Designing a minibinder for a Thiotrichales IrrE-like protein

The target is an IrrE N-terminal-like domain-containing protein from Thiotrichales, and the sequence used here may be just one domain of it. Its binding site is built from loops and parts of helices, mixing aromatic side chains, acidic side chains and glycines.

Target sequence: MPSSDTTNVLRLSEVSSVELKSLLEKYDLQLIISPLNEAIPGSFWGDEEAGLIHNKVYARLDTPIHSIFHESCHFICMTQARREQLHTNAGGTQDEENAVCYLQLLLCNEIGAITAEKMMGDMDTWGYNFMLGSCRAWFEQDAKDSSQWLIDHKIISNDETPTYLLRQ

Starting minibinder, 86 residues long: MEEYEKKAEELLEKLKEIAEKHGNPDSDDMARKFARHVVRKFKNRDEKVKALEFLIEEIEESDMDDEELKEALLVVLKEYKEKYER

Folding the sequences together gives this model.
């Protein structure tokens, strides 16, 4: 059986950086695009995945869009204390990780070149693991706790509309 | 030591280096980043399962100082192994 083919995941070079920067700025995040021949600051493995340092999301044109959203949504979902102390690792609890994945599926629709369907497939291809076997199945059938977590922290409203607020 | 074991051990050593260098990382996020990295490095389902099982055993038998990371790794890697065994 062949390895996962990640060549077709959506990358920063395929979307409007202006739209993406505008969305991230609503959350006080700054997208910084690094040259292709340089390591991405804050990237966990030192590969093409995005890096988060303070309020800056570092990426290259070959960075997957799911990675940019994932790091950005970690910034949104972490506590203020953790935002001030993190360099490269933006993580939290499993409940927080699930909420991050849920939020990135809601937010990606705000960018014209991105669909939630594409994001779900790319996350599966990249190796994200979801209950029920796929991102789509989880999102559609088993993610109510994640939606409620985001509502409880005022990150989305009761109708799942983004508030553009950070978790406190 | 077999080829897949050597490769898996190199990935674990890289994780330990990253954890030491970056201070107070979140253990669940680190474990999930590691699991995704592992499964992308092995070509097929059987190789992914072999690597995950090797890592679970290695970590269970290890004297890792960071018990929170150790626990997170074991939980997450077992979840991934179940996925690829199906």
């Amino acid at each position: 059986m062949p390895s996962s083919d990640t060549t077709n995941v959506l990358r920063l070079s395929e979307v409007s950086s202006v739209e993406l920067k505008s969305l991230l700025e609503k959350y006080d995040l700054q997208l910084i695009i690094s040259p292709l021949n340089e390591a991405i600051p804050g990237s966990f493995w030192g590969d093409e995945e995005a890096g988060l340092i303070h309020n800056k999301v570092y990426a290259r044109l070959d960075t997957p869009i799911h990675s940019i959203f994932h790091e950005s949504c970690h910034f949104i979902c972490m506590t203020q204390a953790r935002r001030e102390q993190l360099h490269t690792n933006a993580g939290g609890t499993q409940d927080e990780e699930n909420a991050v994945c849920y939020l990135q599926l809601l937010l990606c629709n705000e960018i014209g070149a991105i669909t939630a369907e594409k994001m779900m497939g790319d996350m599966d291809t990249w190796g994200y693991n979801f209950m029920l076997g796929s991102c789509r199945a989880w999102f559609e059938q088993d993610a109510k706790d994640s939606s409620q977590w985001l509502i409880d922290h005022k990150i989305i409203s009761n109708d799942e509309t983004p508030t553009y607020l950070l978790r406190q | 030591m077999e080829e897949y074991e050597k490769k898996a051990e190199e990935l674990l050593e890289k994780l330990k280096e990253i954890a030491e260098k970056h201070g107070n990382p979140d253990s669940d996020d680190m474990a999930r980043k590691f699991a995704r990295h592992v499964v992308r490095k092995f070509k097929n389902r059987d190789e992914k399962v072999k690597a995950l099982e090797f890592l679970i055993e290695e970590i269970e038998e290890s004297d890792m100082d960071d018990e929170e990371l150790k626990e997170a790794l074991l939980v997450v890697l077992k979840e991934y192994k179940e996925k690829y065994e199906r």

The binder's first helix lays L15 and I18 against target F44 and W45, with K14 also resting on W45. Its second helix adds M30, K33, F34 and H37 around those rings and faces target E49, E71 and E97. Its fourth helix meets the target loop from G127 to N129.

All structures and binding effects here are computed, and none was measured. Each variant is made from the running best, initially the starting design, and compared with it. Mutated positions always belong to the binder.

The first variant combines R to E at position 40 with K to M at position 48, and the calculation strongly disfavors it. In the second helix, R40 forms a salt bridge with target E49, rests on W126 and hydrogen-bonds to its backbone. K48, in the third helix, has no consistent contact. The variant cannot be placed reliably on the target, plausibly because an acid now faces E49.

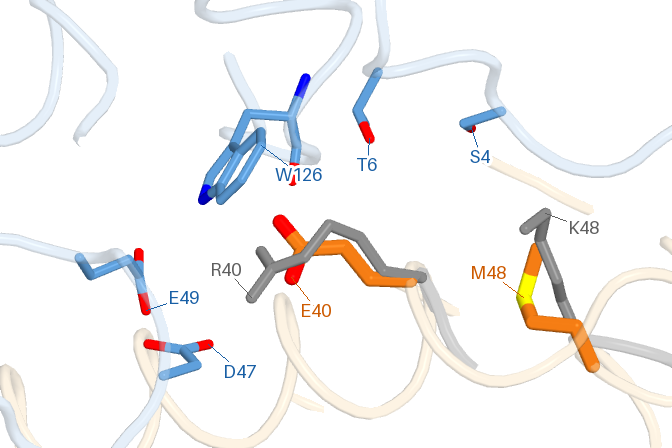
R to E at position 40 and K to M at position 48, laid onto the earlier pose, with old side chains gray, new ones orange and target residues, including E49 and W126, blue. In every panel, a dashed line is a polar contact in that particular model; a bond that most other predictions lack is treated as absent in the text.

Pairing R to I at position 40 with K to L at position 43 is also strongly disfavored. Loop residue K43 only grazed target P2 and S3, so the lost arginine contacts are the likelier cause, though no dependable complex emerges to show it.

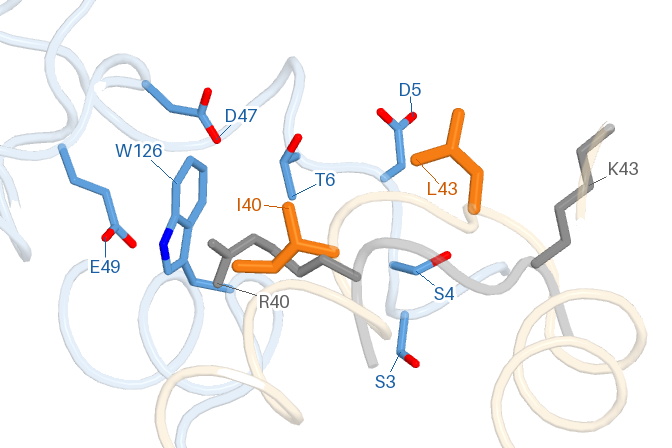
R to I at position 40 and K to L at position 43, with target S3, E49 and W126.

D to E at position 26 makes little difference to the calculation. This loop aspartate lay against target G91 and G92, hydrogen-bonding to the G92 backbone. The longer glutamate instead forms a salt bridge with target R82 but approaches the like-charged E96. Gains and losses may cancel, and D26 stays.

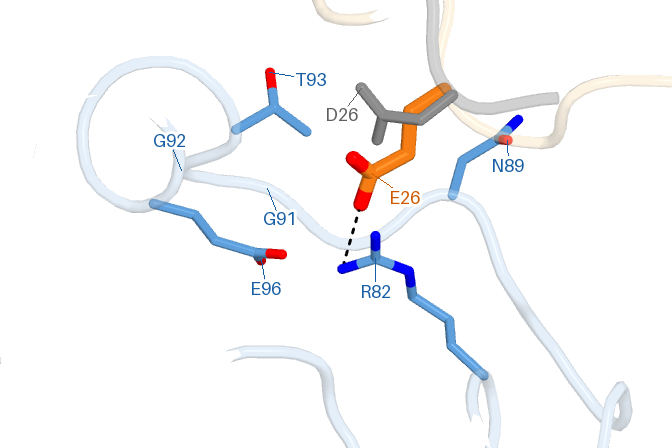
D to E at position 26, with target R82, G91, G92 and E96.

The calculation strongly disfavors R to E at position 40 together with K to R at position 43. No reliable pose is found, so keeping a positive charge at 43 apparently cannot make up for reversing the one at 40.

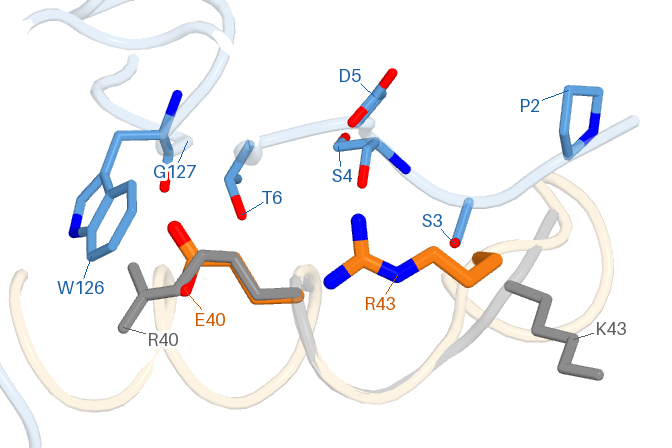
R to E at position 40 and K to R at position 43, laid onto the earlier pose, with target P2, S3 and W126.

H to R at position 22 plus R to Y at position 32 is disfavored. In the first helix, position 22 goes from no lasting contact to brushing target G42, S43 and F44. In the second, position 32 leaves target E97 to pack and hydrogen-bond with Q94. This pair alone cannot show which mutation is responsible.

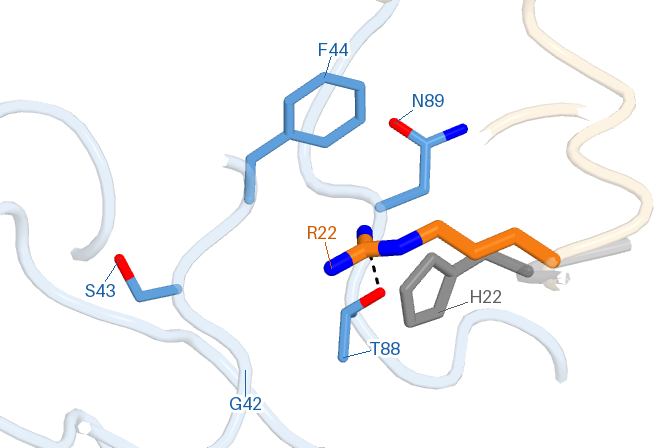
H to R at position 22, with target G42, S43 and F44.

On its own, R to H at position 32 is disfavored too. Histidine still touches target E97 and adds a hydrogen bond to Q94, while binder D26 shifts from target G91 toward E96. Both replacements at 32 give up a full positive charge, which probably suits this acidic neighborhood better than a bond to Q94.

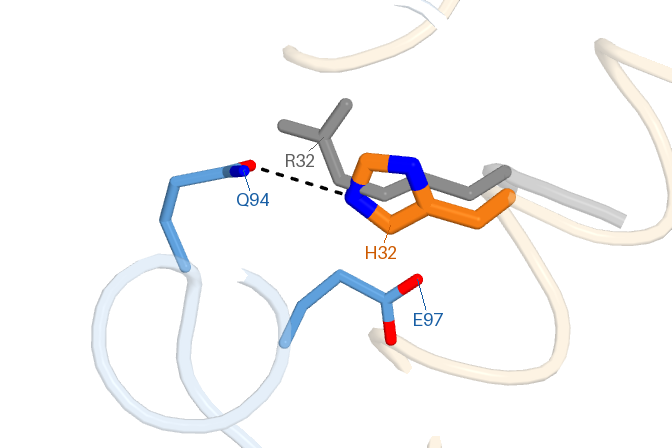
R to H at position 32, with target Q94 and E97.

Next come R to Y at position 36 and K to G at position 83, which the calculation disfavors. R36, in the second helix, made a salt bridge with target E97 and lay against G127 and Y128. Tyrosine instead meets H70, H74 and E97 and hydrogen-bonds to E71. In the fourth helix, glycine loses the lysine's contacts with target Y128 and N129. The whole binder sits differently, making the cause hard to assign.

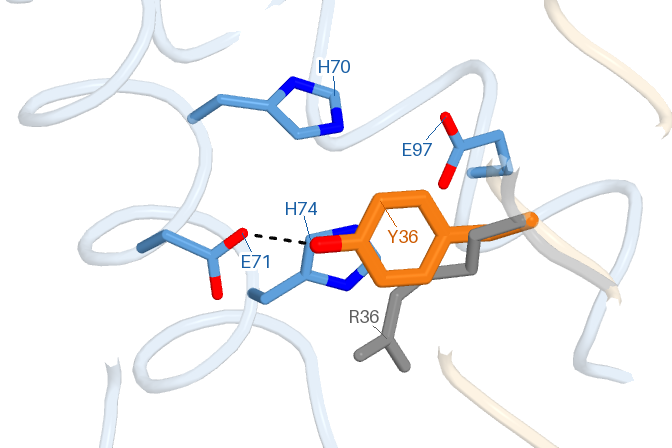
R to Y at position 36, with the old binder laid onto the new pose beside target H70, E71, H74 and E97.

R to Q at position 36 comes out about even and is not kept. Glutamine retains contact with target G127 but loses the E97 salt bridge, while binder S27 gains a hydrogen bond to target N89. That bridge seems dispensable, or at least replaceable.

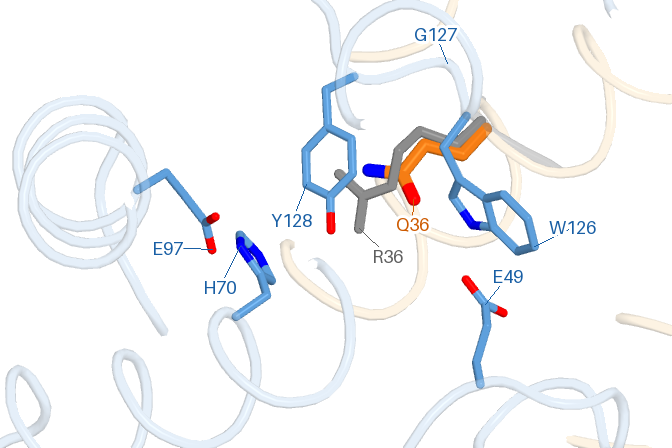
R to Q at position 36, with target E97, G127 and Y128.

The calculation disfavors Y to M at position 80. Both side chains reach target N129 from the fourth helix, but only tyrosine hydrogen-bonds to the backbone of G127 and N129. Losing its hydroxyl probably costs more than a new backbone bond from binder E79 to N129 returns.

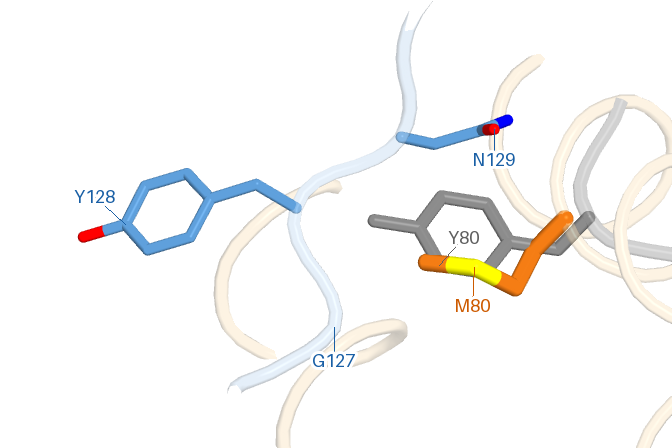
Y to M at position 80, with target G127, Y128 and N129.

R to K at position 45 is roughly neutral, leaving the running best unchanged. Neither side chain at this third-helix position holds a steady contact with the target.

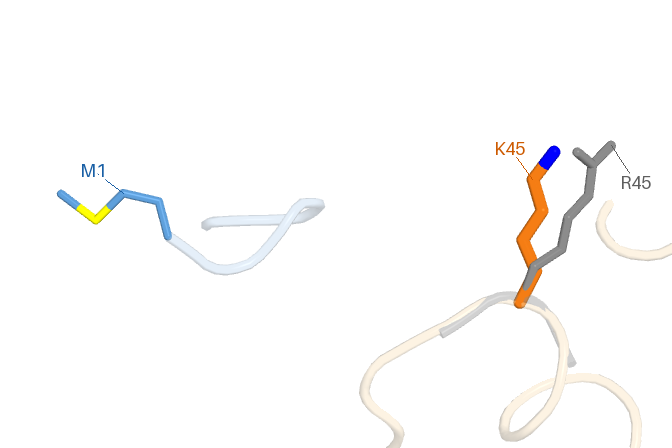
R to K at position 45, with target M1.

Tested alone, R to E at position 40 is strongly disfavored. Again there is no trustworthy pose, so this mutation is enough to account for the earlier pairs containing it. Glutamate would be expected to repel target E49, and its side chain cannot donate a hydrogen bond to the W126 backbone.

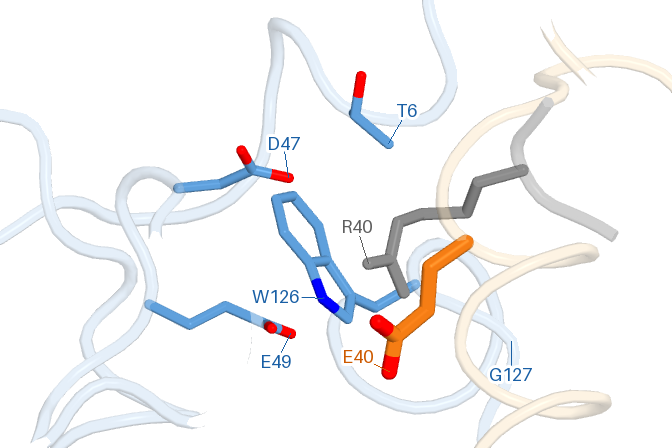
R to E at position 40, with target D47, E49 and W126.

K to P at position 33 with R to K at position 40 is heavily disfavored by the calculation. K33 touched target F44, formed a salt bridge with E71 and bonded through its backbone to W45. Proline may distort the second helix, and lysine may be a poor stand-in for arginine, but the variant gives no reliable pose and the effects cannot be separated.

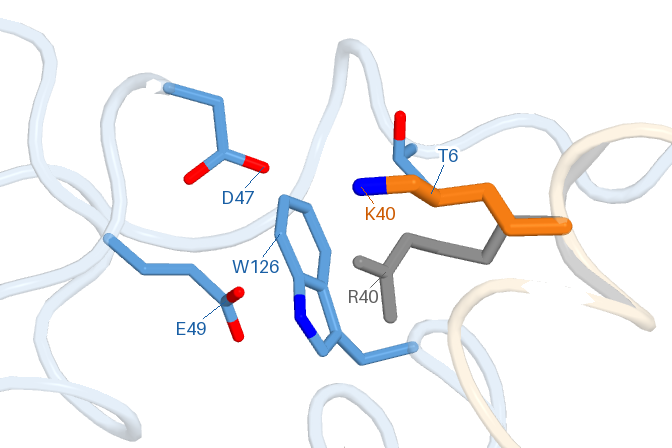
R to K at position 40, laid onto the earlier pose, with target D47, E49 and W126.

H to R at position 22, this time alone, is favored and becomes the running best. Where histidine made no lasting contact, arginine lies against target F44, plausibly because its long side chain and flat, charged tip suit an aromatic ring. Binder D28 also settles against target G92, near E97. In hindsight, the tyrosine at 32 was the likely liability in the earlier pair.

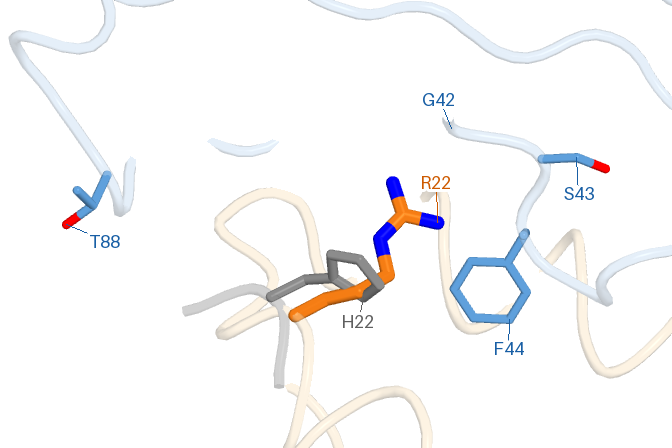
H to R at position 22, with target G42, S43 and F44.

Adding D to F at position 28 and K to V at position 41 is favored by the calculation, and both second-helix mutations carry forward. Phenylalanine only skims target G92, so any benefit may come from removing a negative charge near E97. Position 41 has no steady contact before or after, although neighboring R40 gains a salt bridge with target D47. Neither mutation can take sole credit.

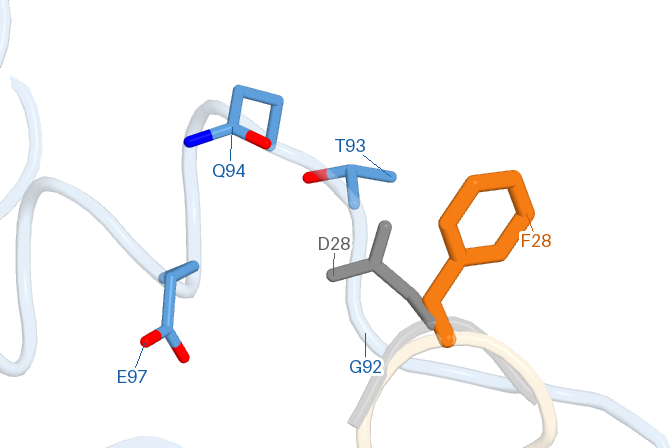
D to F at position 28, with target G92, Q94 and E97.

P to G at position 25 with H to K at position 37 is favored as well, and both join the running best. The loop proline lightly touched target T88 and A90, whereas glycine has no regular partner. Lysine keeps histidine's packing against target W45 and adds a salt bridge to D47, while binder R40 and D26 lose their bridges to D47 and R82, respectively. Lysine looks well matched to a ring beside an acid, but the glycine may contribute too.

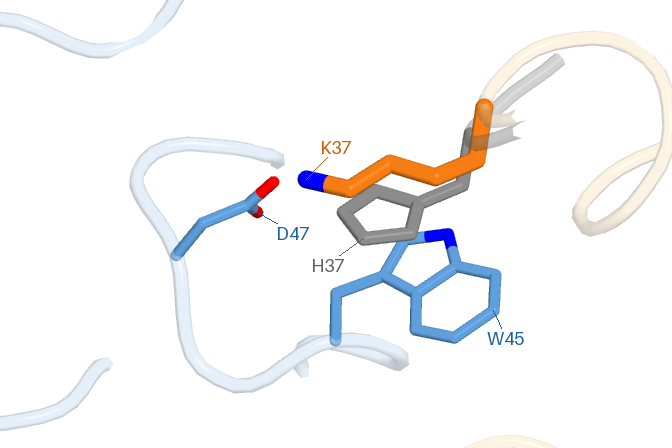
H to K at position 37, with target W45 and D47.

K to R at position 33 plus R to K at position 45 leaves the calculation about where it was, and neither is adopted. Arginine at 33 reproduces the contacts with target F44 and E71, and position 45 still has no steady partner. Binder R32 loses a salt bridge it has by now formed with target E97.

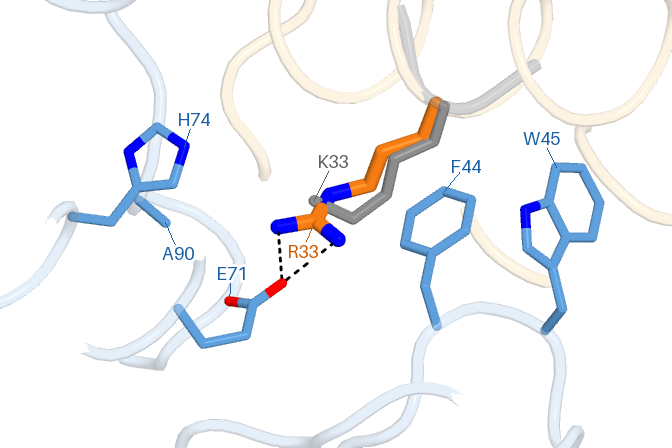
K to R at position 33, with target F44 and E71.

D to L at position 26 with K to W at position 83 is disfavored. Leucine keeps contact with target G91 and adds A90. Tryptophan trades the hydrogen bond to the target's Y128 backbone for one to that of F130, and rests on N129 and G133. Meanwhile binder R32 loses its bonds to target G92 and E97. With gains as well as losses, the contacts do not clearly explain the result.

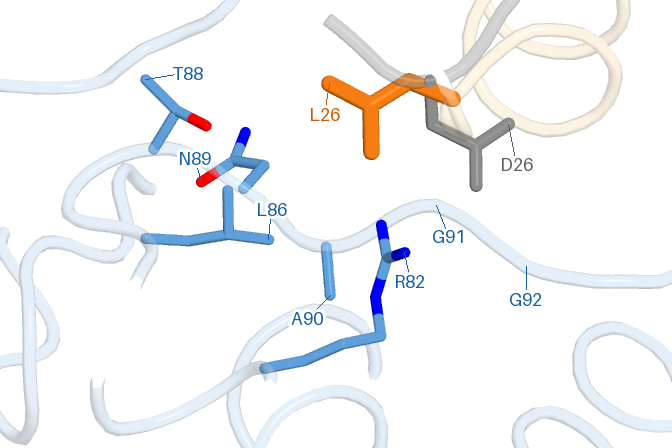
D to L at position 26, with target A90, G91 and G92.

The best design overall carries H to R at position 22, P to G at position 25, D to F at position 28, H to K at position 37 and K to V at position 41. The calculation strongly favors it over the start and predicts its interface with confidence.

Final sequence: MEEYEKKAEELLEKLKEIAEKRGNGDSFDMARKFARKVVRVFKNRDEKVKALEFLIEEIEESDMDDEELKEALLVVLKEYKEKYER

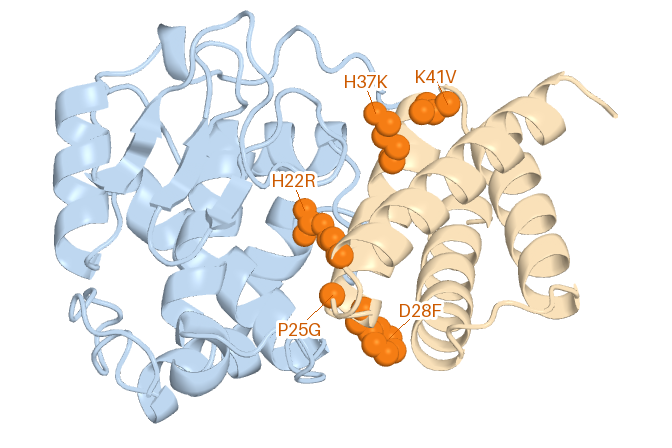
The whole final complex, with the target pale blue, the binder pale orange and side chains that differ from the start as orange spheres.

For this target, the predictions favor a binder that covers F44 and W45 and offers positive charges to the surrounding acids. Binder L15, I18, M30 and F34 supply the hydrophobic cover, though they were never varied, and R22 extends it. The clearest preference is for arginine at 40, facing target E49 and W126. Arginine also suits 32, beside E97, and either lysine or arginine serves at 33, beside E71. Lysine at 37 and an uncharged residue at 28 look helpful, with evidence only from paired mutations. Tyrosine at 80 supplies hydrogen bonds to the target backbone, while 36 tolerates glutamine.

Above all, the predictions argue against an acid at 40, and they also discourage dropping the charge at 32 or the tyrosine at 80. Proline at 33 and replacements for K83 deserve caution, since they appear only in disfavored pairs.